# Fitting a Small Protein to a Greasy Strand with a Charged Rim

The target is a dTDP-4-dehydrorhamnose 3,5-epimerase family protein from a Planctomycetales bacterium. The binder is a single chain of 70 residues.

This site poses a mixed chemical problem. Its center is a strand rich in hydrophobic and aromatic side chains, with more greasy surface nearby. Around it lie charged residues of both signs, so a binder must cover the oily middle while matching charge at the edges. All structures and binding effects here are computed estimates, and only experiments could confirm them.

Target sequence: MSLADVLIKELKEFSNEQGSVQHMLRADDPEFYRGFGEIYFSTINPSVIKGWHCHRDQISVLSCVHGSVLLVLHHAGKFREVQFGDGQRRLVLIPAGIDYAWQNRGPEPAILANCSTHVYDPAKNEKRALDDIHFNWPT

Starting binder sequence: DIEFDDDDDDVDARARPDPDNPNRLLVYIRFRKGVDPELLRRFLRAAMYYFRALLSIFGGDIEVRVEIIS

Here is the predicted structure of the unmutated complex.
């Protein structure tokens, strides 16, 4: 598996006066829907960086449902950067074995969704310190 | 209880199929006491919309469990 196997799709968001609606991950999109184990929603405060995460056997499909986030992917000393969230709605498929971390780039808490092909198993998921993989995070 | 992989979140949520009942989606919501109510409201709206979309895949029931942490 390599960074070339990371998939990115632009999404559209439809809004009206009662709110906004978008379909982020669809069962009828086999390029991105690889099965469902669980979905996880989390929040992150401005400027905070979370990571590095790496999953042994799960595929992760990420979206930023509120806010502005810089996602950084790492494998074998190479990096790939993805900005997404409000105004740049994207779906990102991350294969097993790819390291990833993300930073809230906006002024308010961001909400990130991760749809995993597997139920969370702490024995199969790794989190390494941010300085174990050196990346120059913007200020 | 489900373990979260990041315990510094002000609010998070997780949903998975019930291993004992394939027609049920188990939803776990966790938030810190004192979390900004507007953040919690926005979070719950986004998460519940997505959980409802997932029910169309399962065709079943939802069970919600809530935990407030300090």
């Amino acid at each position: 598996m390599s960074l070339a196997d990371v998939l990115i799709k632009e999404l559209k968001e439809f809004s009206n006066e009662q709110g906004s609606v978008q379909h982020m991950l669809r069962a009828d999109d086999p390029e991105f829907y690889r099965g469902f184990g669980e979905i996880y929603f989390s929040t992150i405060n401005p400027s905070v960086i979370k990571g590095w995460h790496c999953h042994r056997d799960q595929i992760s499909v990420l979206s930023c449902v509120h806010g502005s986030v810089l996602l950084v992917l790492h494998h074998a000393g190479k990096f790939r950067e993805v900005q997404f969230g409000d105004g740049q709605r994207r779906l990102v498929l991350i294969p097993a074995g790819i390291d990833y971390a993300w930073q809230n780039r906006g002024p308010e808490p961001a909400i990130l969704a991760n749809c995993s092909t597997h139920v969370y198993d702490p024995a199969k998921n790794e989190k390494r310190a941010l300085d174990d993989i050196h990346f120059n995070w913007p200020t | 209880d489900i373990e979260f992989d990041d315990d510094d979140d002000d609010v998070d949520a997780r949903a998975r199929p019930d291993p004992d009942n394939p027609n049920r989606l188990l939803v776990y919501i966790r938030f810190r006491k004192g979390v900004d109510p507007e953040l919690l409201r926005r979070f719950l709206r986004a998460a519940m919309y997505y959980f409802r979309a997932l029910l169309s895949i399962f065709g079943g029931d939802i069970e919600v469990r809530v935990e407030i942490i300090s």

The starting binder approaches with three elements. An acidic loop (residues 1 to 10) lies near the target's Lys50. A strand (11 to 17) pairs with the target strand: the backbones of binder Ala13 and Ala15 hydrogen-bond with those of target Phe41 and Ile39. A helix then lays Phe43, Tyr50 and Phe51 over the greasy center. Each step below tests substitutions on the incumbent, the best design so far.

## Step 1: positions 16, 39 and 42

The substitutions are arginine 16 to isoleucine, leucine 39 to glycine and arginine 42 to glutamate. Together they are predicted to weaken binding severely, so the incumbent stays. In it, Arg16 forms a salt bridge with target Glu38, Leu39 covers Thr43 and Pro109, and Arg42 rests on His66 and Ile111. The variant has no reliable placement, so its new contacts cannot be read. Losing one positive charge and reversing another may contribute, but the three changes cannot be separated.

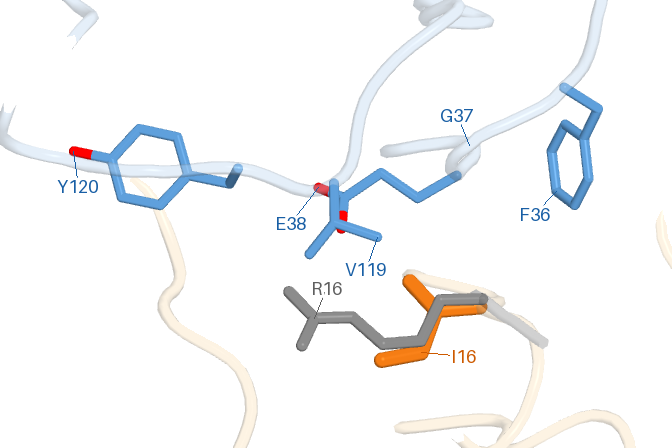
Arginine 16 (gray) to isoleucine (orange), laid onto the earlier design's pose, with the target's Phe36, Gly37, Glu38, Val119 and Tyr120 in blue. In every panel, a dashed line is a polar contact in that particular model; the text follows the consensus of the predictions, so the two can differ.

## Step 2: positions 3 and 49

Glutamate 3 becomes proline and tyrosine 49 becomes arginine. This pair ranks higher, and both changes are carried forward. In the loop, Glu3 lies against target Tyr120, while Pro3 makes only marginal contact. On the helix, the aromatic ring of Tyr49 sits on Val21; Arg49 lies against Ser20 instead. A charged side chain may suit the polar surface there, though the contacts alone do not explain the gain.

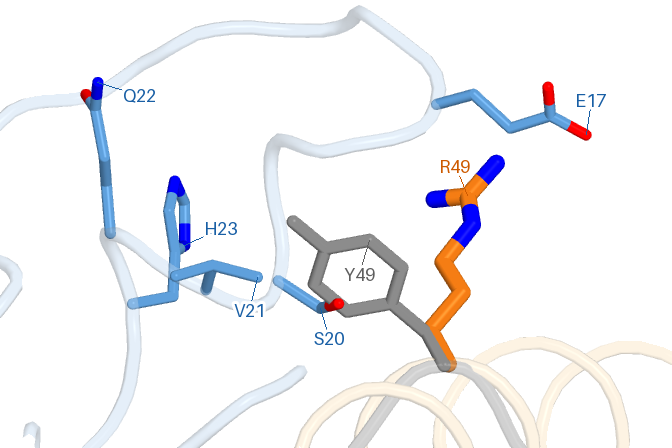
Tyrosine 49 to arginine, with the target's Glu17, Ser20, Val21, Gln22 and His23.

## Step 3: positions 10 and 62

Next come aspartate 10 to leucine and isoleucine 62 to methionine. The modelled interaction gets stronger, and both join the incumbent. Leu10 loses the hydrogen bond that the backbone of Asp10 makes to Thr43, and position 62 has no lasting contact before or after. Elsewhere, Ile2 settles on Tyr120 and Asp5 hydrogen-bonds to His53 and Lys127, while Phe4 and Asp9 lose contacts with Tyr40. This exchange does not clearly explain the result; perhaps removing one negative charge from a crowded acidic loop eases repulsion.

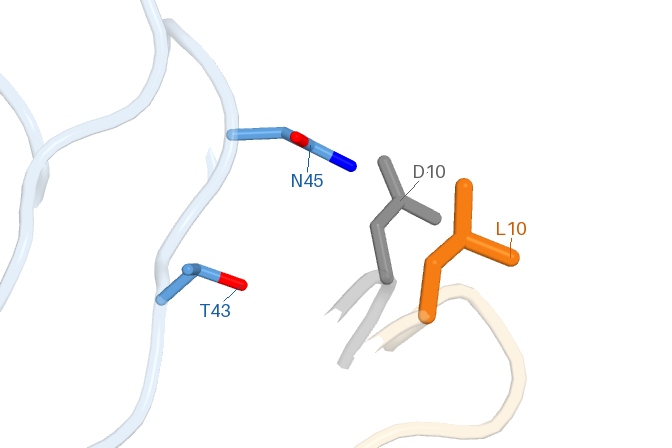
Aspartate 10 to leucine, with the target's Thr43 and Asn45.

## Step 4: positions 46 and 57

Alanine 46 to isoleucine is paired with isoleucine 57 to leucine. The pair is predicted to strengthen binding and is kept. On the helix, Ala46 only grazes Phe41 and Val65, whereas Ile46 sits firmly on Val65 and His66. Leu57 gains contact with Leu25. Tyr50 also reaches Val65, though it gives up Met24 and Ile39. A larger hydrophobic side chain at 46 probably covers greasy surface that alanine leaves open, but the credit is shared.

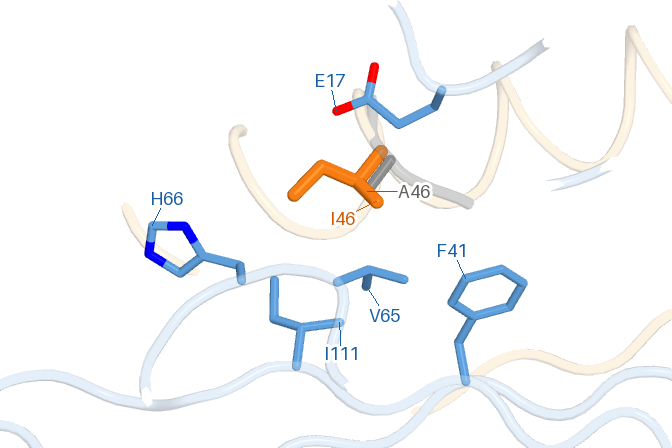
Alanine 46 to isoleucine, with the target's Glu17, Phe41, Val65, His66 and Ile111.

## Step 5: positions 2, 10 and 57

Three substitutions arrive together: isoleucine 2 to proline, leucine 10 to threonine and leucine 57 to glycine. The new design ranks higher than the incumbent and replaces it, with all three kept. Pro2 touches both Tyr40 and Tyr120, where Ile2 touches only Tyr120. Thr10 hydrogen-bonds to Thr43, and Gly57 lets go of Leu25. Nearby, Asp8 gains hydrogen bonds to the backbone and side chain of Asn45, while Arg14 loses its salt bridge with Glu38. One likely help is that threonine's polar side chain can hydrogen-bond where leucine's cannot.

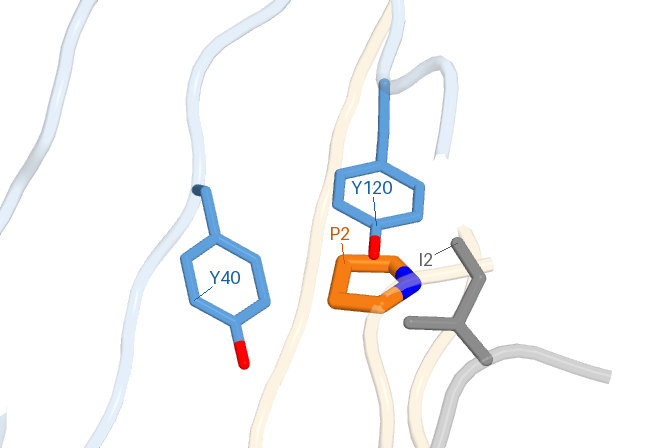
Isoleucine 2 to proline, with the target's Tyr40 and Tyr120.

## Step 6: positions 13, 39 and 54

Alanine 13 to glutamine, leucine 39 to valine and leucine 54 to phenylalanine are tried at once. The modelled interaction gets far weaker, and none is kept. In the incumbent, Ala13 pairs through its backbone with Phe41, Leu39 covers Pro109, and Leu54 lightly touches Phe36 and Ile39. The variant cannot be placed dependably, so the cause stays uncertain. Glutamine's extra bulk on the paired strand is one possibility.

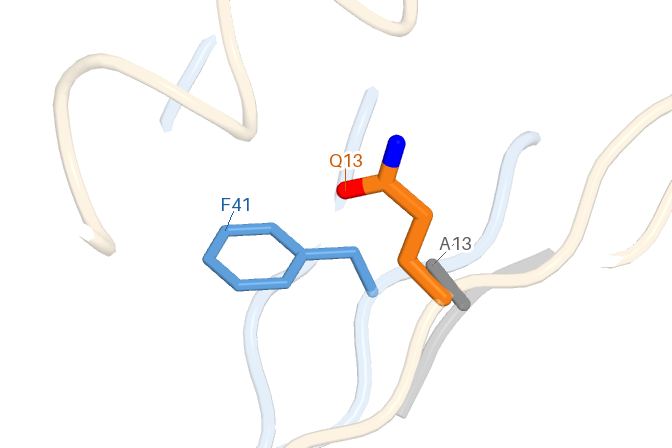
Alanine 13 to glutamine, with the target's Phe41.

## Step 7: positions 11 and 51

Here valine 11 becomes isoleucine and phenylalanine 51 becomes leucine. Predicted binding is essentially unchanged, so the incumbent stands. Position 11 makes the same light contact with Ser42 and Thr43 either way. On the helix, Phe51 covers Ile39 and Phe41, while Leu51 keeps only Phe41. Ala13 gains contact with Phe41, and Arg42 loses Ile111. Both swaps keep a hydrophobic side chain, which may be why so little changes.

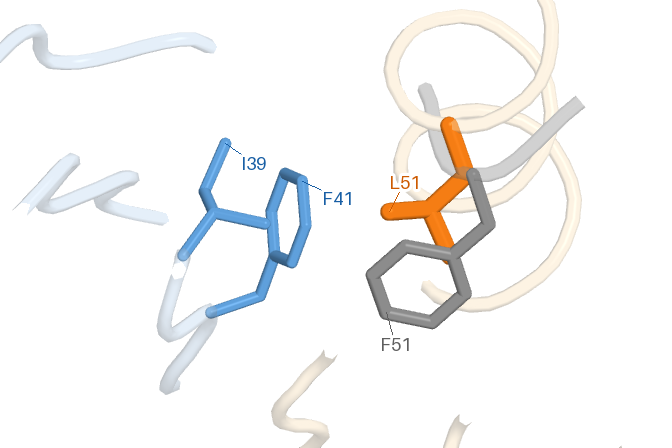
Phenylalanine 51 to leucine, with the target's Ile39 and Phe41.

## Step 8: positions 13 and 15

On the binder's strand, alanine 13 becomes valine and alanine 15 becomes tryptophan. The variant ranks far lower and is dropped. Both alanines pair through their backbones with the target strand, at Phe41 and Ile39. With the replacements, no trustworthy arrangement emerges. Added bulk on a strand lying so close to the target is a plausible cause, but the pair does not show which residue matters more.

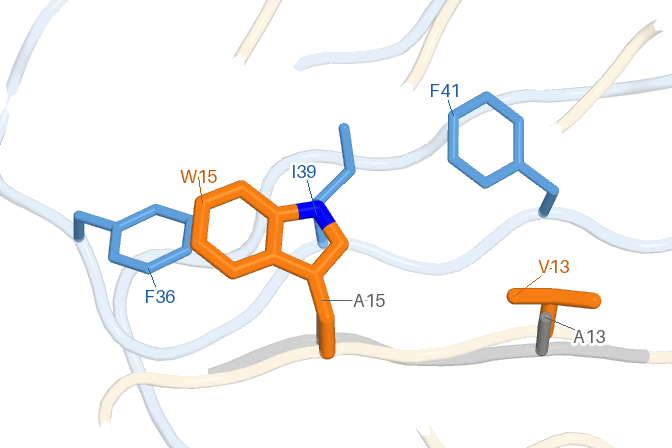
Alanine 15 to tryptophan and alanine 13 to valine, with the target's Phe36, Ile39 and Phe41.

## Step 9: positions 2 and 50

Proline 2 to leucine joins tyrosine 50 to aspartate. Together they are predicted to weaken binding greatly, and the incumbent remains. Leu2 keeps Tyr120 but loses Tyr40. Tyr50 normally spans Val21, Met24, Phe41 and Val65; Asp50 holds only Val21 and Phe41, adding a hydrogen bond to Ser20. Asp8 also loses its hydrogen bonds to Asn45. A small, charged side chain is probably a poor substitute for an aromatic ring in this greasy setting.

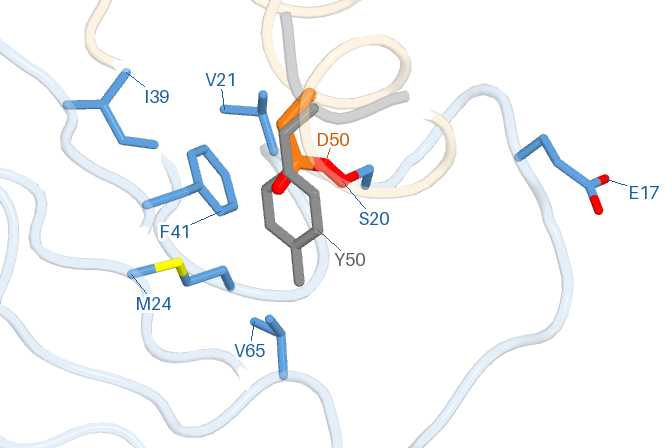
Tyrosine 50 to aspartate, with the target's Glu17, Ser20, Val21, Met24, Ile39, Phe41 and Val65.

## Step 10: positions 13 and 51

The substitutions are alanine 13 to lysine and phenylalanine 51 to serine. The modelled interaction becomes much weaker, so neither is adopted. Lys13 preserves the backbone pairing with Phe41 and even lies against that residue. Ser51, however, barely reaches Ile39 and Phe41. Arg14 regains its salt bridge with Glu38, but Pro2 loses both tyrosines. Serine is small and polar, so it likely covers the greasy strand poorly; lysine's share is unknown.

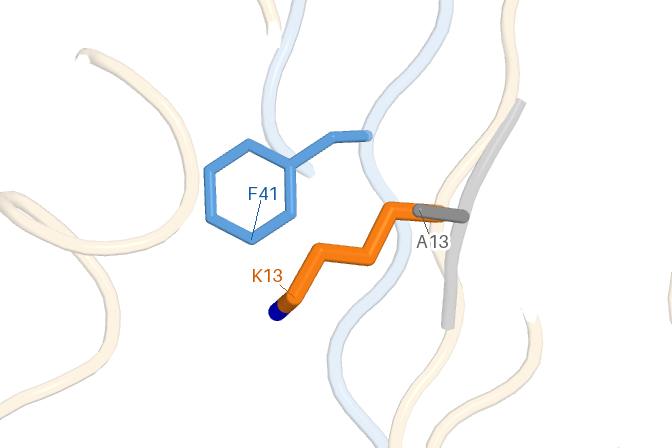
Alanine 13 to lysine, with the target's Phe41.

## Step 11: positions 14 and 15

Arginine 14 and alanine 15 both become tryptophan. This double change ranks far below the incumbent, which is retained. Before it, Arg14 lies on Tyr40 and Ala15 pairs through its backbone with Ile39. Afterward, the model offers no dependable placement. Two large neighboring rings may be more than this closely paired strand can accommodate, though the separate effects are unknown.

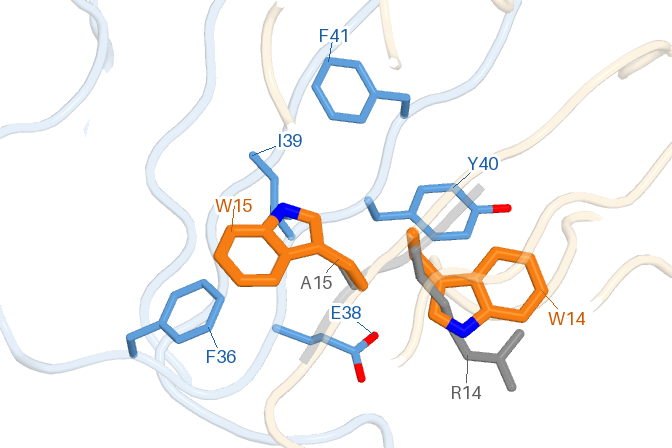
Alanine 15 to tryptophan and arginine 14 to tryptophan, with the target's Phe36, Glu38, Ile39, Tyr40 and Phe41.

## Step 12: positions 15 and 54

Alanine 15 to serine is combined with leucine 54 to phenylalanine. Binding is predicted to weaken, and the incumbent holds. Ser15 keeps the backbone pairing with Ile39, and Phe54 makes fuller contact with Phe36 and Ile39 than Leu54 does. Yet Arg16 loses Glu38, Ile46 loses His66 and Arg49 loses Glu17. The larger ring at 54 may cost more in these neighboring contacts than it gains locally.

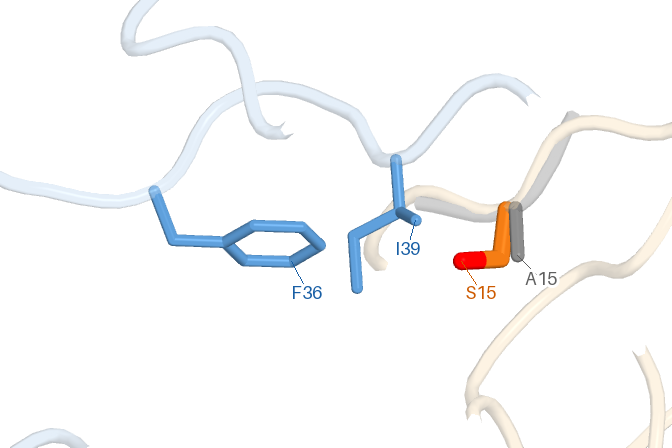
Alanine 15 to serine, with the target's Phe36 and Ile39.

## Step 13: positions 15 and 47

Two alanines grow larger: alanine 15 to methionine and alanine 47 to tyrosine. The result ranks far lower, so both are set aside. Met15 still pairs through its backbone with Ile39. Tyr47 holds Phe41 and adds Ile111, and Phe43 gains His66 and Pro109. Meanwhile, Asp8 loses its hydrogen bonds to Asn45, and Asp12 leaves Ser42. Extra bulk probably disturbs the fit, even as some greasy contacts increase.

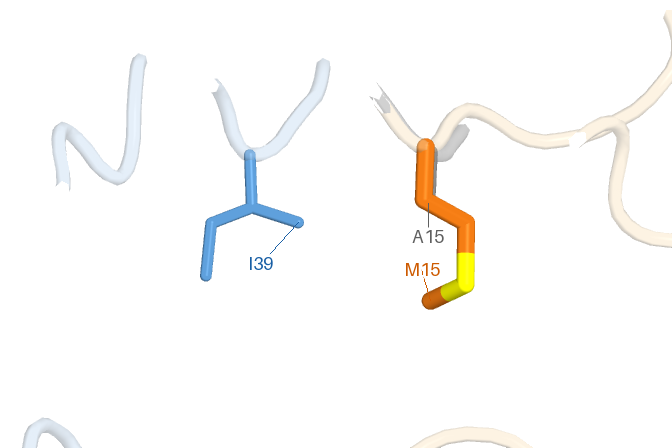
Alanine 15 to methionine, with the target's Ile39.

## Step 14: positions 10 and 42

Threonine 10 to tyrosine comes with arginine 42 to asparagine. The pair is predicted to weaken binding, and the incumbent is unchanged. Tyr10 trades a hydrogen bond to Thr43 for one to Tyr40, and touches Ser42 and Thr43. Arg42 sits on His66 and Ile111 and forms a salt bridge with Glu108; Asn42 keeps only a hydrogen bond to His66. Asp8 loses its hydrogen bonds to Asn45. Neutral asparagine cannot replace that salt bridge, a likely part of the loss.

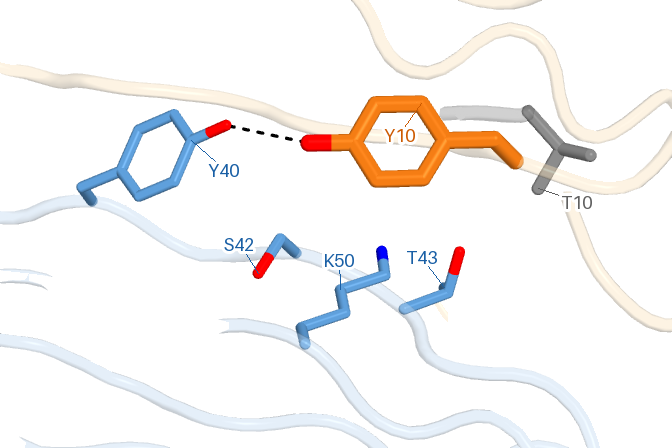
Threonine 10 to tyrosine, with the target's Tyr40, Ser42, Thr43 and Lys50.

## Step 15: positions 8, 16 and 42

Aspartate 8 becomes glutamate, arginine 16 becomes lysine and arginine 42 becomes methionine. The set ranks lower and is not carried forward. Glu8 gives up Asn45 and moves its salt bridge from Lys50 to Lys127. Lys16 reproduces arginine's contacts with Glu38 and Val119. Met42 keeps His66 but loses Ile111 and the salt bridge with Glu108. Uncharged methionine cannot answer Glu108, which may matter, but glutamate's altered contacts could matter too.

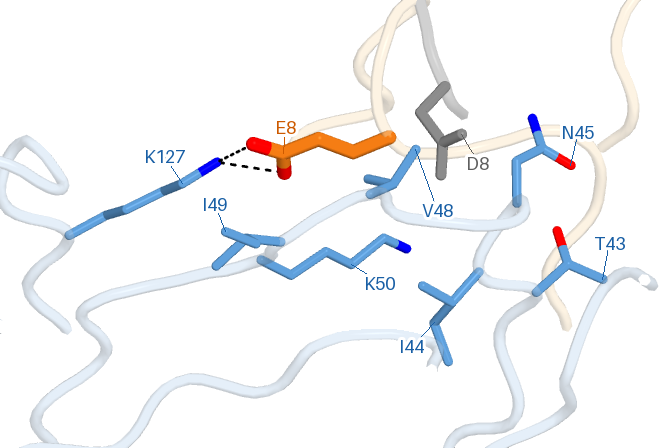
Aspartate 8 to glutamate, with the target's Thr43, Ile44, Asn45, Val48, Ile49, Lys50 and Lys127.

## Step 16: positions 1 and 46

Aspartate 1 to serine accompanies isoleucine 46 to threonine. The modelled interaction is about as strong as before, and the incumbent stays in place. Asp1 only brushes Tyr120, and Ser1 makes no lasting contact. Thr46 keeps Val65 but loses His66. Threonine still has a methyl group to offer Val65, which may explain why the change is tolerated.

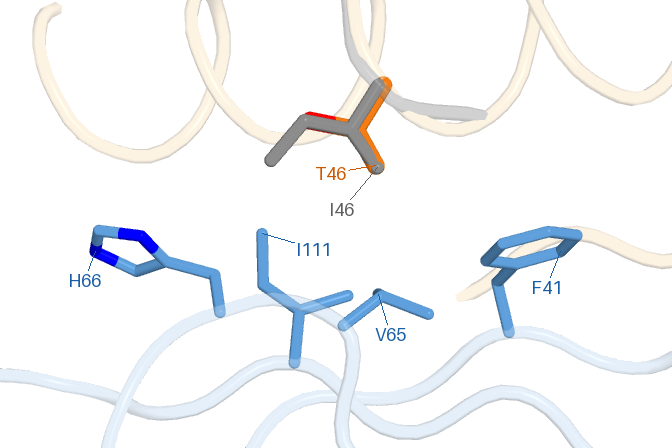
Isoleucine 46 to threonine, with the target's Phe41, Val65, His66 and Ile111.

## Step 17: positions 42 and 51

In the helix, arginine 42 becomes proline and phenylalanine 51 becomes tryptophan. Binding is predicted to weaken sharply, so the incumbent survives. Pro42 just grazes Ile111, losing His66 and the salt bridge with Glu108. Trp51 keeps Phe41 but loses Ile39. Pro2 also leaves both tyrosines. Proline commonly disrupts helices, a reasonable suspect here, but tryptophan's part cannot be excluded.

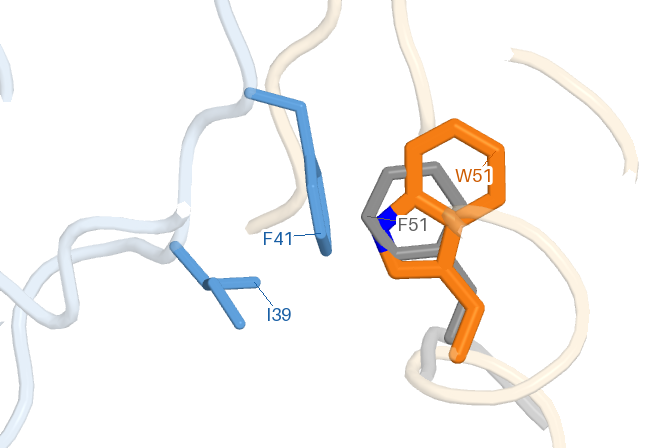
Phenylalanine 51 to tryptophan, with the target's Ile39 and Phe41.

## Step 18: positions 3 and 14

Proline 3 to alanine is paired with arginine 14 to isoleucine. The variant ranks lower and is rejected. Locally, contacts increase: Ala3 settles on Tyr120, and Ile14 touches Glu38 as well as Tyr40. Phe4 also regains Tyr40. Against this, Asp8 loses its packing and hydrogen bonds at Asn45. Isoleucine cannot offer arginine's positive charge near Glu38, which may add to the loss.

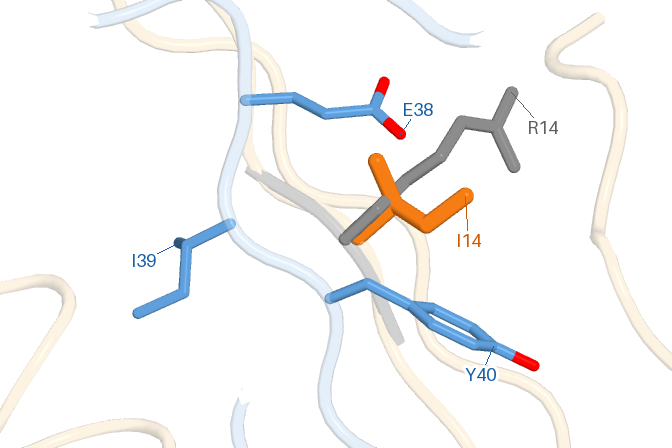
Arginine 14 to isoleucine, with the target's Glu38, Ile39 and Tyr40.

## Step 19: positions 14, 49 and 54

The substitutions are arginine 14 to asparagine, arginine 49 to lysine and leucine 54 to glutamine. The modelled interaction gets weaker, and the incumbent is kept. Asn14 still lies on Tyr40. Lys49 loses Glu17 and Gln18, barely touching Ser20. Gln54 rests on Phe36, and Tyr50 loses Val21. Lysine keeps the positive charge but not the contact with Glu17, one possible reason for the drop.

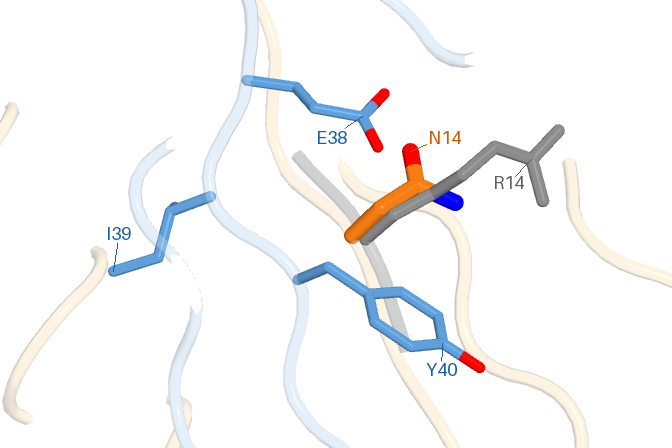
Arginine 14 to asparagine, with the target's Glu38, Ile39 and Tyr40.

## The best design

The best design is the one reached in step 5. It ranks far higher than the starting binder, and the model places its interface with confidence.

Final binder sequence: DPPFDDDDDTVDARARPDPDNPNRLLVYIRFRKGVDPELLRRFLRIAMRYFRALLSGFGGDMEVRVEIIS

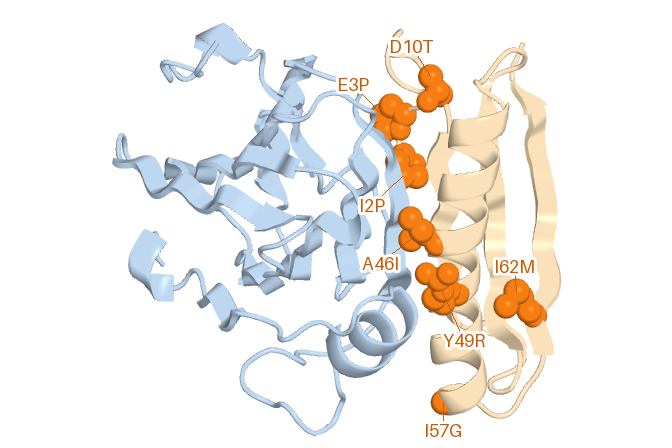
The whole final complex, with the target pale blue, the binder pale orange and the side chains that differ from the start shown as orange spheres.

## What this target wants from a binder

These lessons are what the predictions favor. Every step combines substitutions, so no position is tested entirely alone.

On the binder's strand, the predictions favor small alanines at 13 and 15. Every replacement tried there accompanies a loss, even where the backbone pairing with Phe41 or Ile39 survives. Pairing alone is therefore not enough. Arginine is favored at 14 and 16, near Glu38, though lysine 16 keeps the same contacts and its own effect is unclear.

On the helix, the greasy center calls for hydrophobic cover. Tyrosine suits position 50. Position 51 accepts phenylalanine or leucine, while serine and tryptophan appear in much weaker variants. Position 46 accepts isoleucine or threonine. Leucine remains the choice at 39 and 54. Arginine at 42 meets both His66 and Glu108, and all four replacements coincide with losses. Arginine at 49 also fares better than tyrosine or lysine, in mixed company.

In the loop, aspartate 8 serves Asn45 and Lys50, threonine 10 reaches Thr43, and proline 2 rests on Tyr40 and Tyr120. Proline at 3 is favored too, though its contact is slight.

Avoid bulk on the paired strand, acidic or small polar side chains over the greasy center, and proline within the helix. Be wary, too, of counting new contacts as progress: several weaker variants gain some locally while losing others elsewhere.